# Tuning a nanobody against a beta-lactamase domain protein

The starting design is a nanobody modelled against a beta-lactamase domain protein from Acidobacteriota, lying along one of its strands.

Target: MGTVDVYLTTHHGKKTSSSPQMVWALHPKVAIMNNGPTTGGSVEAWTTVHNSPGLLDLWQLHKALLNDKSHNSGESYIANLDEHCEGSWIKLTAAQDGSFTVENSRTGYSKSYKK

Starting nanobody: EVQLQASGGGLVQAGGSLRLSCAASGRISSNYYTAWFRQAPGKEREFVTAISWSGDTTSYTDSVKGRFTISRDNAKNTVYLEMNSLKPEDTAVYYCATMEYRPGWDPADPDNYAYWGQGTQVTVSS

This is the structural model for those sequences.
Amino acid sequence: MGTVDVYLTTHHGKKTSSSPQMVWALHPKVAIMNNGPTTGGSVEAWTTVHNSPGLLDLWQLHKALLNDKSHNSGESYIANLDEHCEGSWIKLTAAQDGSFTVENSRTGYSKSYKK
Amino acid sequence: EVQLQASGGGLVQAGGSLRLSCAASGRISSNYYTAWFRQAPGKEREFVTAISWSGDTTSYTDSVKGRFTISRDNAKNTVYLEMNSLKPEDTAVYYCATMEYRPGWDPADPDNYAYWGQGTQVTVSS
């Protein structure tokens, strides 16, 4: 199994989408969880991705409203915070040298990662 | 225990440049972030930029992207902020701070930073 820099969750990050053994073998640097406010991003799925070996950051399309604070990333990493979604996005931009930048449109916060 | 010394502030005309330094004493390990925050008179302290120990990750608030560059020299235990194309709205006291980064913690939240330097004043005249 090869390694990746960025992991995008499948099935909105539902708890049945990938086993810990598969996700962890990818050794992602950054994960982007494509969850809704109450769909995907369960405590189990969130925790599996969050505990990936070598993971630097976990970005979320939406705050997982069914999770407590300890099972959500800091708000700079979260595009949409409440049930009435404003359509904020997470954008990944890759450069030819293998570096990439992730941006939260709600706040403009961006973070760049070298290869 | 970490102690931080911020320096390099001054008075500069709009469009000018400054370089701030944040020198650390004590051990900063590979899981620490160093950040710059700023506080204008009458305003809340706001996040400007942060860098990981390795220098491999950097983050910026929207208003400084493309104008400010954070970097580090680990041999000197020092983090730099190159500020170019300065605007009057950049006028503030600039503080450097460090936190032991943990996944899930917000680098832009000042409450996550355990160690803070003294401020250095940056004044941008029009």

Numbering is sequential along each chain, with no antibody scheme. The binder's CDR2 and adjoining framework pair backbones with target S110, S112 and K114, while CDR3 reaches target H50, D57 and G74 through Y77. All structures and effects here come from comparing computational predictions, and none is measured.

## 1. Y33E

Binder Y33, in CDR1, rests against target K111 and hydrogen-bonds to it. What does glutamate do here?

Result: Computed binding goes up, making this the current lead. E33 forms a salt bridge with K111, so charge pairing is the likely reason.

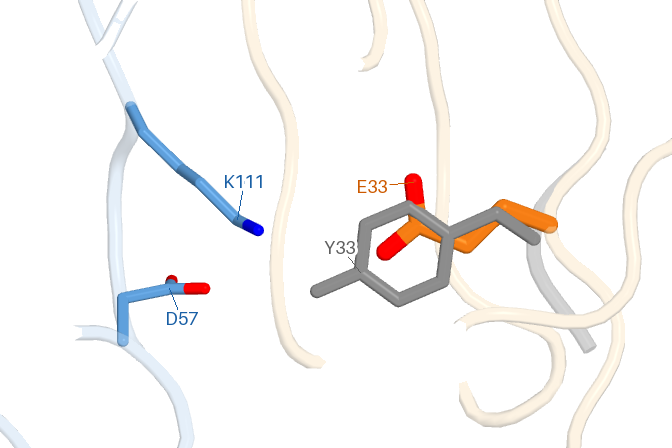
Y33E near target D57 and K111, with the old side chain gray, the new one orange and target residues blue. Throughout, dashed lines are the polar contacts of just the one model drawn; the text counts only contacts that most of the models share.

## 2. T58M/D106I

Binder T58 pairs backbones with target S112, while D106 in CDR3 hydrogen-bonds to target E75 and S76. What if both become hydrophobic?

Result: The pair is predicted to be strongly deleterious. No reliable pose emerges, perhaps because isoleucine cannot replace aspartate's hydrogen bonds.

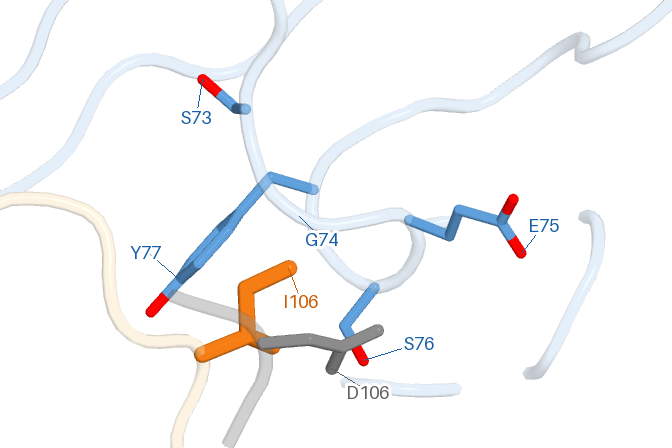
D106I overlaid on the earlier design's pose, beside target S73 through Y77.

## 3. S59Q/A108S

Binder S59 sits against target Y109 and K111, and A108 grazes target S76. How do larger polar residues fare?

Result: Computed binding falls sharply. The binder's placement is uncertain, so contacts offer no explanation.

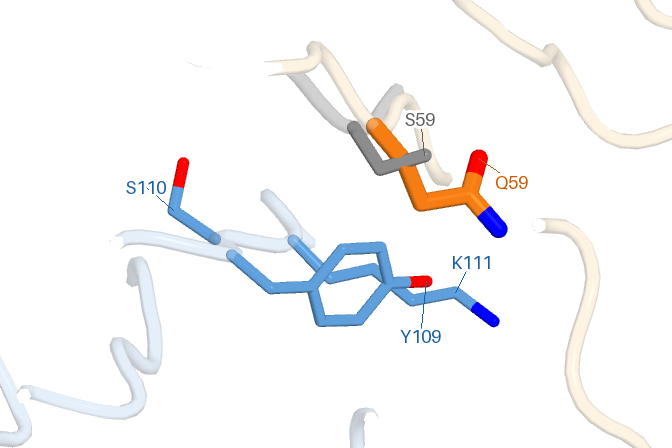
S59Q with target Y109, S110 and K111.

## 4. D56N/Y101F

Binder D56 pairs backbones with target K114, and Y101 hydrogen-bonds to target D57 and the L56 backbone. What does removing a charge and a hydroxyl do?

Result: Computed binding goes down. N56 keeps its contacts, but F101 only leans on target L56, and binder E33 loses its salt bridge. The missing polar contacts may be responsible.

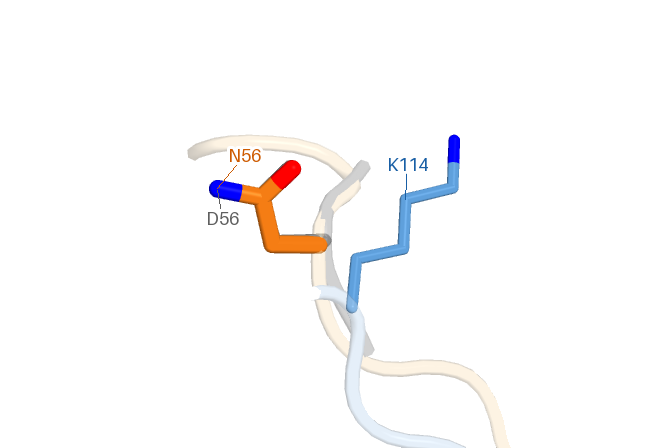
D56N beside target K114.

## 5. Y32A/W105I

Binder Y32 has no lasting target contact, and W105 only brushes target Y77. What happens without these rings?

Result: The pair is predicted to be beneficial and joins Y33E in the current lead. Binder P103 gains contacts with target H50 and L56, although E33 loses its salt bridge. Neither new side chain adds contacts, so the effect may be indirect.

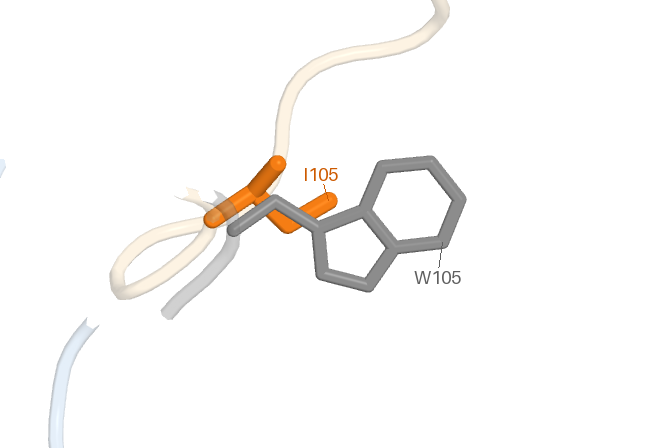
W105I, with no target residue close enough to draw.

## 6. D56R/G104M

Binder D56 and G104 make backbone hydrogen bonds with target K114 and G74, respectively. How do long side chains fare here?

Result: Computed binding drops steeply. Both bonds survive, but M104 presses against target H50, D57, L58 and S73, and binder P103 loses its contacts, suggesting crowding.

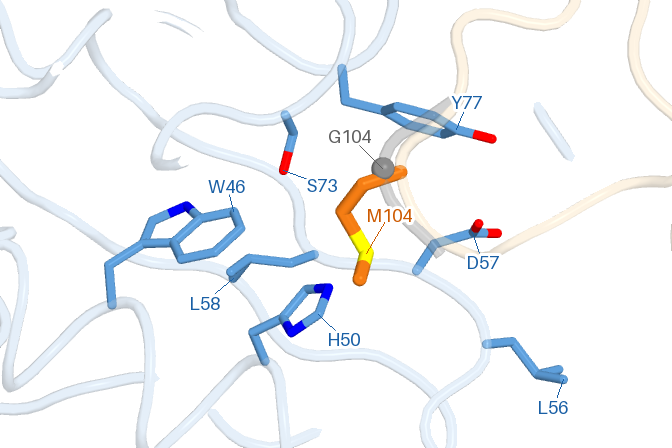
G104M among target H50, D57, L58 and S73.

## 7. T58D/G104R/D106L

Binder T58 and G104 pair backbones with target S112 and G74, while D106 bonds to target E75 and S76. What if all three change?

Result: The combination is predicted to be highly deleterious, with no dependable pose. Bulk at 104 or lost polarity at 106 could each contribute.

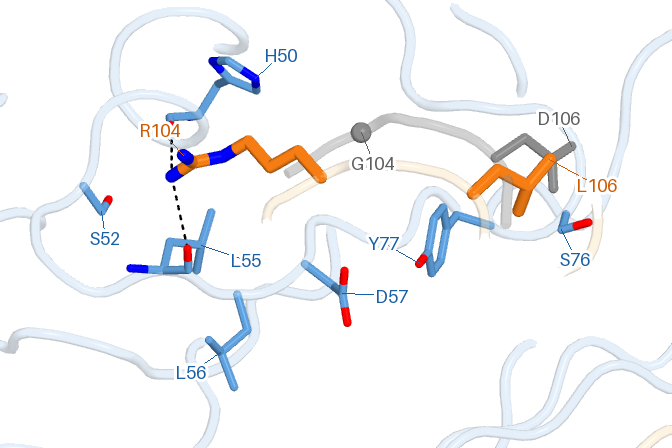
G104R/D106L near target H50, D57, S76 and Y77.

## 8. Y101E/P103V

In CDR3, Y101 hydrogen-bonds to target D57 and Y77, and P103 contacts target H50 and L56. How do glutamate and valine compare?

Result: Computed binding is far lower. Neither replacement holds a contact, and binder G104 loses its backbone bond, though E33 and R102 gain salt bridges. Repulsion between binder E101 and target D57 may help rearrange the loop.

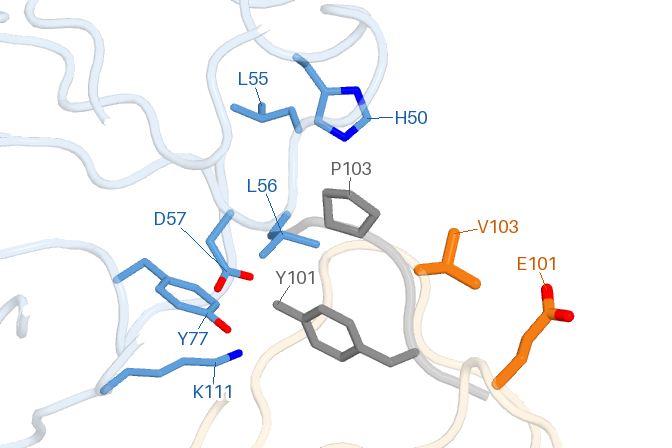
Y101E/P103V near target H50, L56, D57 and Y77.

## 9. E33Y/T57V/I105R

Binder E33 currently lacks a stable contact, T57 lies against target K111 and Y113, and I105 skims target Y77. What does restoring tyrosine alongside valine and arginine do?

Result: Computed binding goes down substantially. Y33 regains its contacts with target K111 and the other two positions touch the same residues, leaving the drop unexplained.

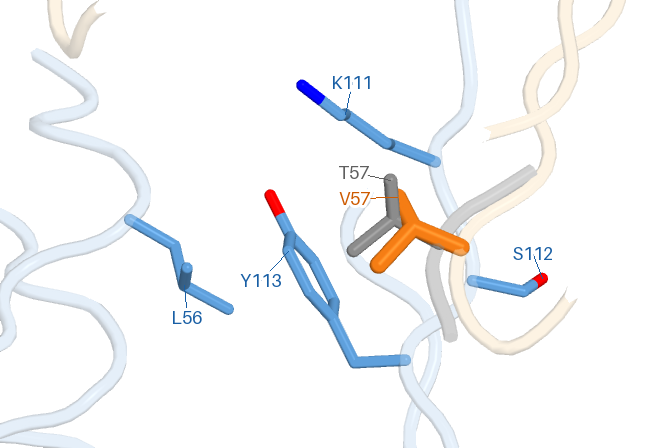
T57V with target L56, K111, S112 and Y113.

## 10. T57Q/S59T

In CDR2, T57 touches target K111 and Y113, and S59 hydrogen-bonds to target Y109. What if both grow?

Result: The pair is predicted to be deleterious. Q57 reaches target L56 and T59 bonds to the target S110 backbone. However, the binder's framework loses contacts at F47, Y60 and K65, which probably outweighs those gains.

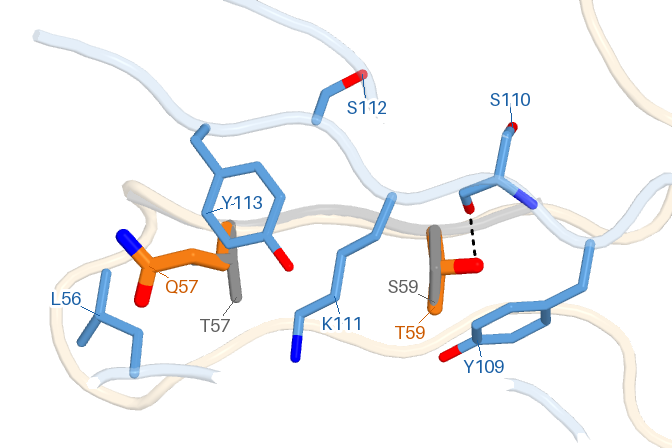
T57Q/S59T beside target L56 and Y109 through Y113.

## 11. S59Y/G104D

Binder S59 nestles against target Y109 and K111, and G104 bonds to target G74. What do a ring and an acid bring?

Result: A large fall in computed binding. Y59 reaches target W59 and S76, and D104 touches target H50, but binder T57, P103 and P107 each lose a contact. The added bulk may displace its neighbours.

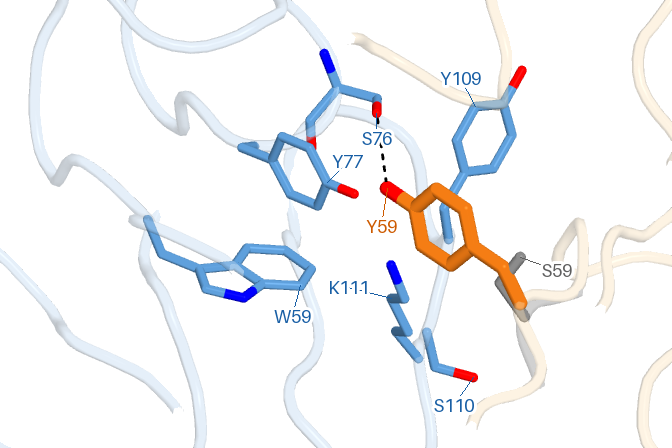
S59Y among target W59, S76, Y109 and K111.

## 12. G104K

Binder G104 meets target G74 through its backbone. What does lysine alone do?

Result: It is predicted to be strongly deleterious. K104 pairs backbones with target L56 instead, and binder P103 loses its contacts. This single substitution suggests that the loop's fit depends on glycine's small size or flexibility.

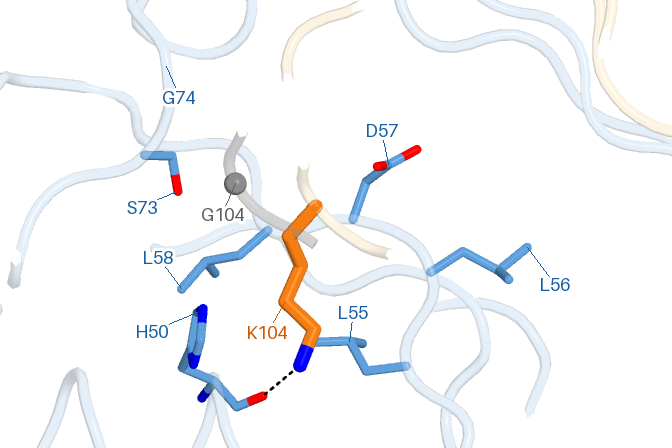
G104K near target H50, L55, L56 and G74.

## 13. S59R/Y101F

Binder S59 hydrogen-bonds to target Y109, and Y101 to target D57 and Y77. How do arginine and phenylalanine fare?

Result: Computed binding plunges, and the pose is unresolved. Crowding at 59 and the missing hydroxyl at 101 are both plausible causes.

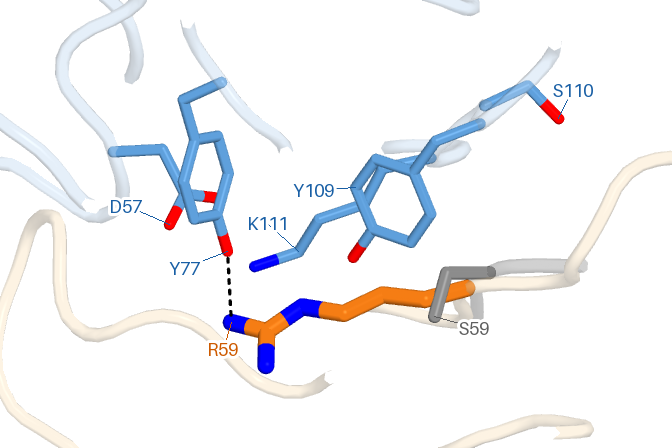
S59R near target D57, Y77, Y109 and K111.

## 14. G55T/D56F

In CDR2, G55 lightly touches target K114, while D56 pairs with its backbone. What happens with bulkier residues?

Result: Computed binding declines. F56 still rests on K114, but the backbone bond disappears, which may loosen the strand pairing.

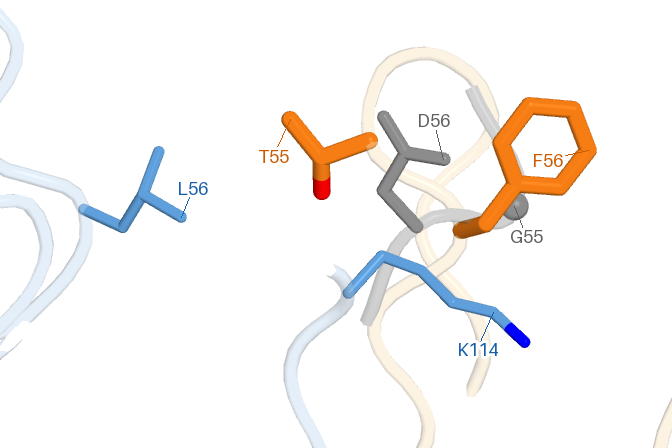
G55T/D56F beside target L56 and K114.

## 15. E33Y/T57V/I105Y

Binder E33 has no steady partner, T57 meets target K111 and Y113, and I105 grazes target Y77. How does design 9 behave with tyrosine at 105?

Result: This version is also predicted to be highly deleterious, although binder Y33 and Y101 both bond to target K111. Contacts do not explain it, but the shared E33Y/T57V pair is a suspect.

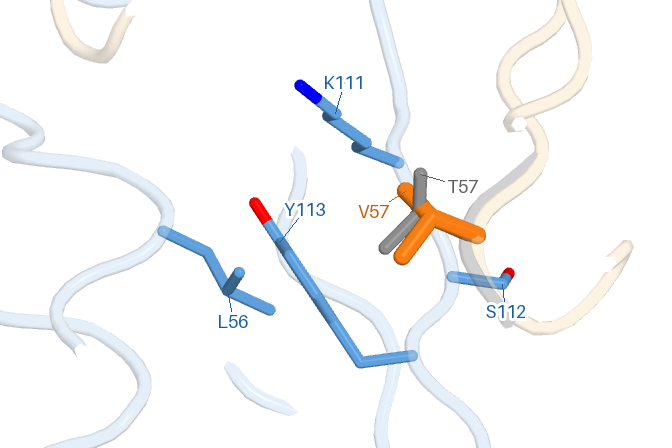
T57V near target L56 and K111 through Y113.

## 16. P103L

Binder P103 touches target L56, and its backbone bonds to target H50. What does leucine change?

Result: The substitution is predicted to be about neutral and is not kept. L103 lies against target H50, L55, L56 and D57, perhaps offsetting the lost hydrogen bond with wider packing.

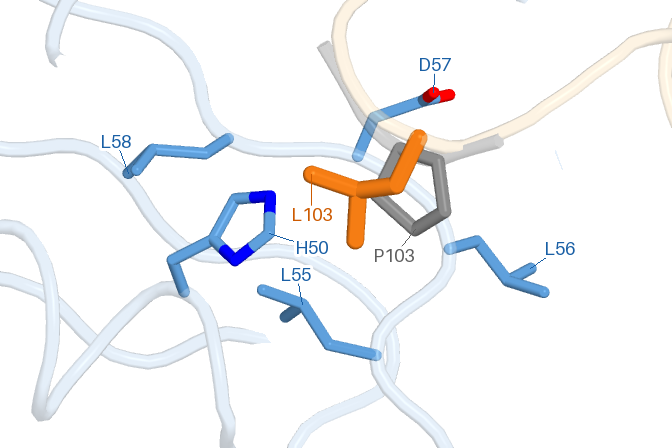
P103L with target H50 and L55 through L58.

## 17. T58D/Y101H/D106E

Binder T58 pairs with target S112, Y101 bonds to target D57 and Y77, and D106 to target E75 and S76. How do different polar residues compare?

Result: Computed binding rises, and all three enter the current lead. D58 adds a salt bridge to target K114, H101 bonds to target D57 and the L56 backbone, and E106 preserves aspartate's contacts. Binder E33 also regains its bridge to target K111. Better charge pairing is plausible, though no substitution can be credited alone.

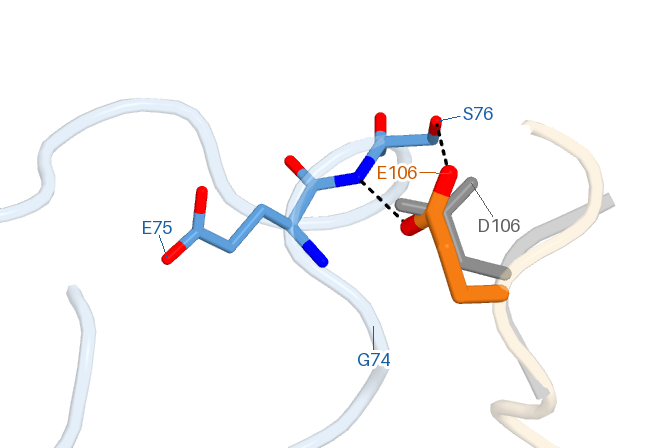
D106E beside target G74, E75 and S76.

## 18. G55D/D58E/S59T

Binder G55 brushes target K114, D58 forms a salt bridge with it, and S59 touches target Y109 and K111. What if each is enlarged?

Result: Computed binding goes down sharply. E58 lacks the bridge, and binder D56 takes it over while losing its backbone bond. Binder F47 also leaves target Y109, suggesting a shifted fit along the strand.

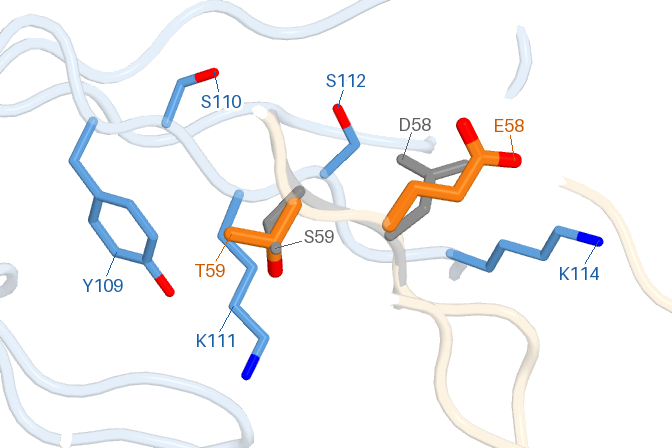
D58E/S59T with target Y109 through S112 and K114.

## The best design

Design 17 is the best overall. It carries Y32A/Y33E/T58D/Y101H/W105I/D106E, with a confidently modelled interface and computed binding far above the start.

Sequence: EVQLQASGGGLVQAGGSLRLSCAASGRISSNAETAWFRQAPGKEREFVTAISWSGDTDSYTDSVKGRFTISRDNAKNTVYLEMNSLKPEDTAVYYCATMEHRPGIEPADPDNYAYWGQGTQVTVSS

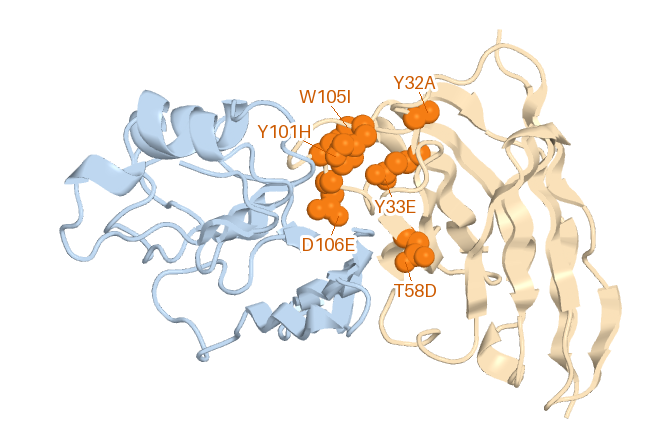
The whole final complex, with the target pale blue, the binder pale orange and side chains that differ from the start as orange spheres.

## What this target wants

The predictions favor intact backbone pairing between binder positions 56, 58 and 60 and target K114, S112 and S110. The framework supports this, with F47 against target Y109 and K65 bridging to target E103. Acids suit the target's lysines when well placed: glutamate at 33 for K111 and aspartate at 58 for K114.

In CDR3, they favor a hydrogen-bond donor such as histidine or tyrosine at 101 for target D57, glycine at 104, and an acid at 106 for the helix starting at target E75. Position 103 accepts proline or leucine, and neither 32 nor 105 needs a ring.

They argue against bulk at binder positions 59 and 104, hydrophobic residues at 106, and replacing T57, although only the warning at 104 has a single substitution behind it. Extra contacts seldom raise computed binding when they disturb the backbone pairing already in place.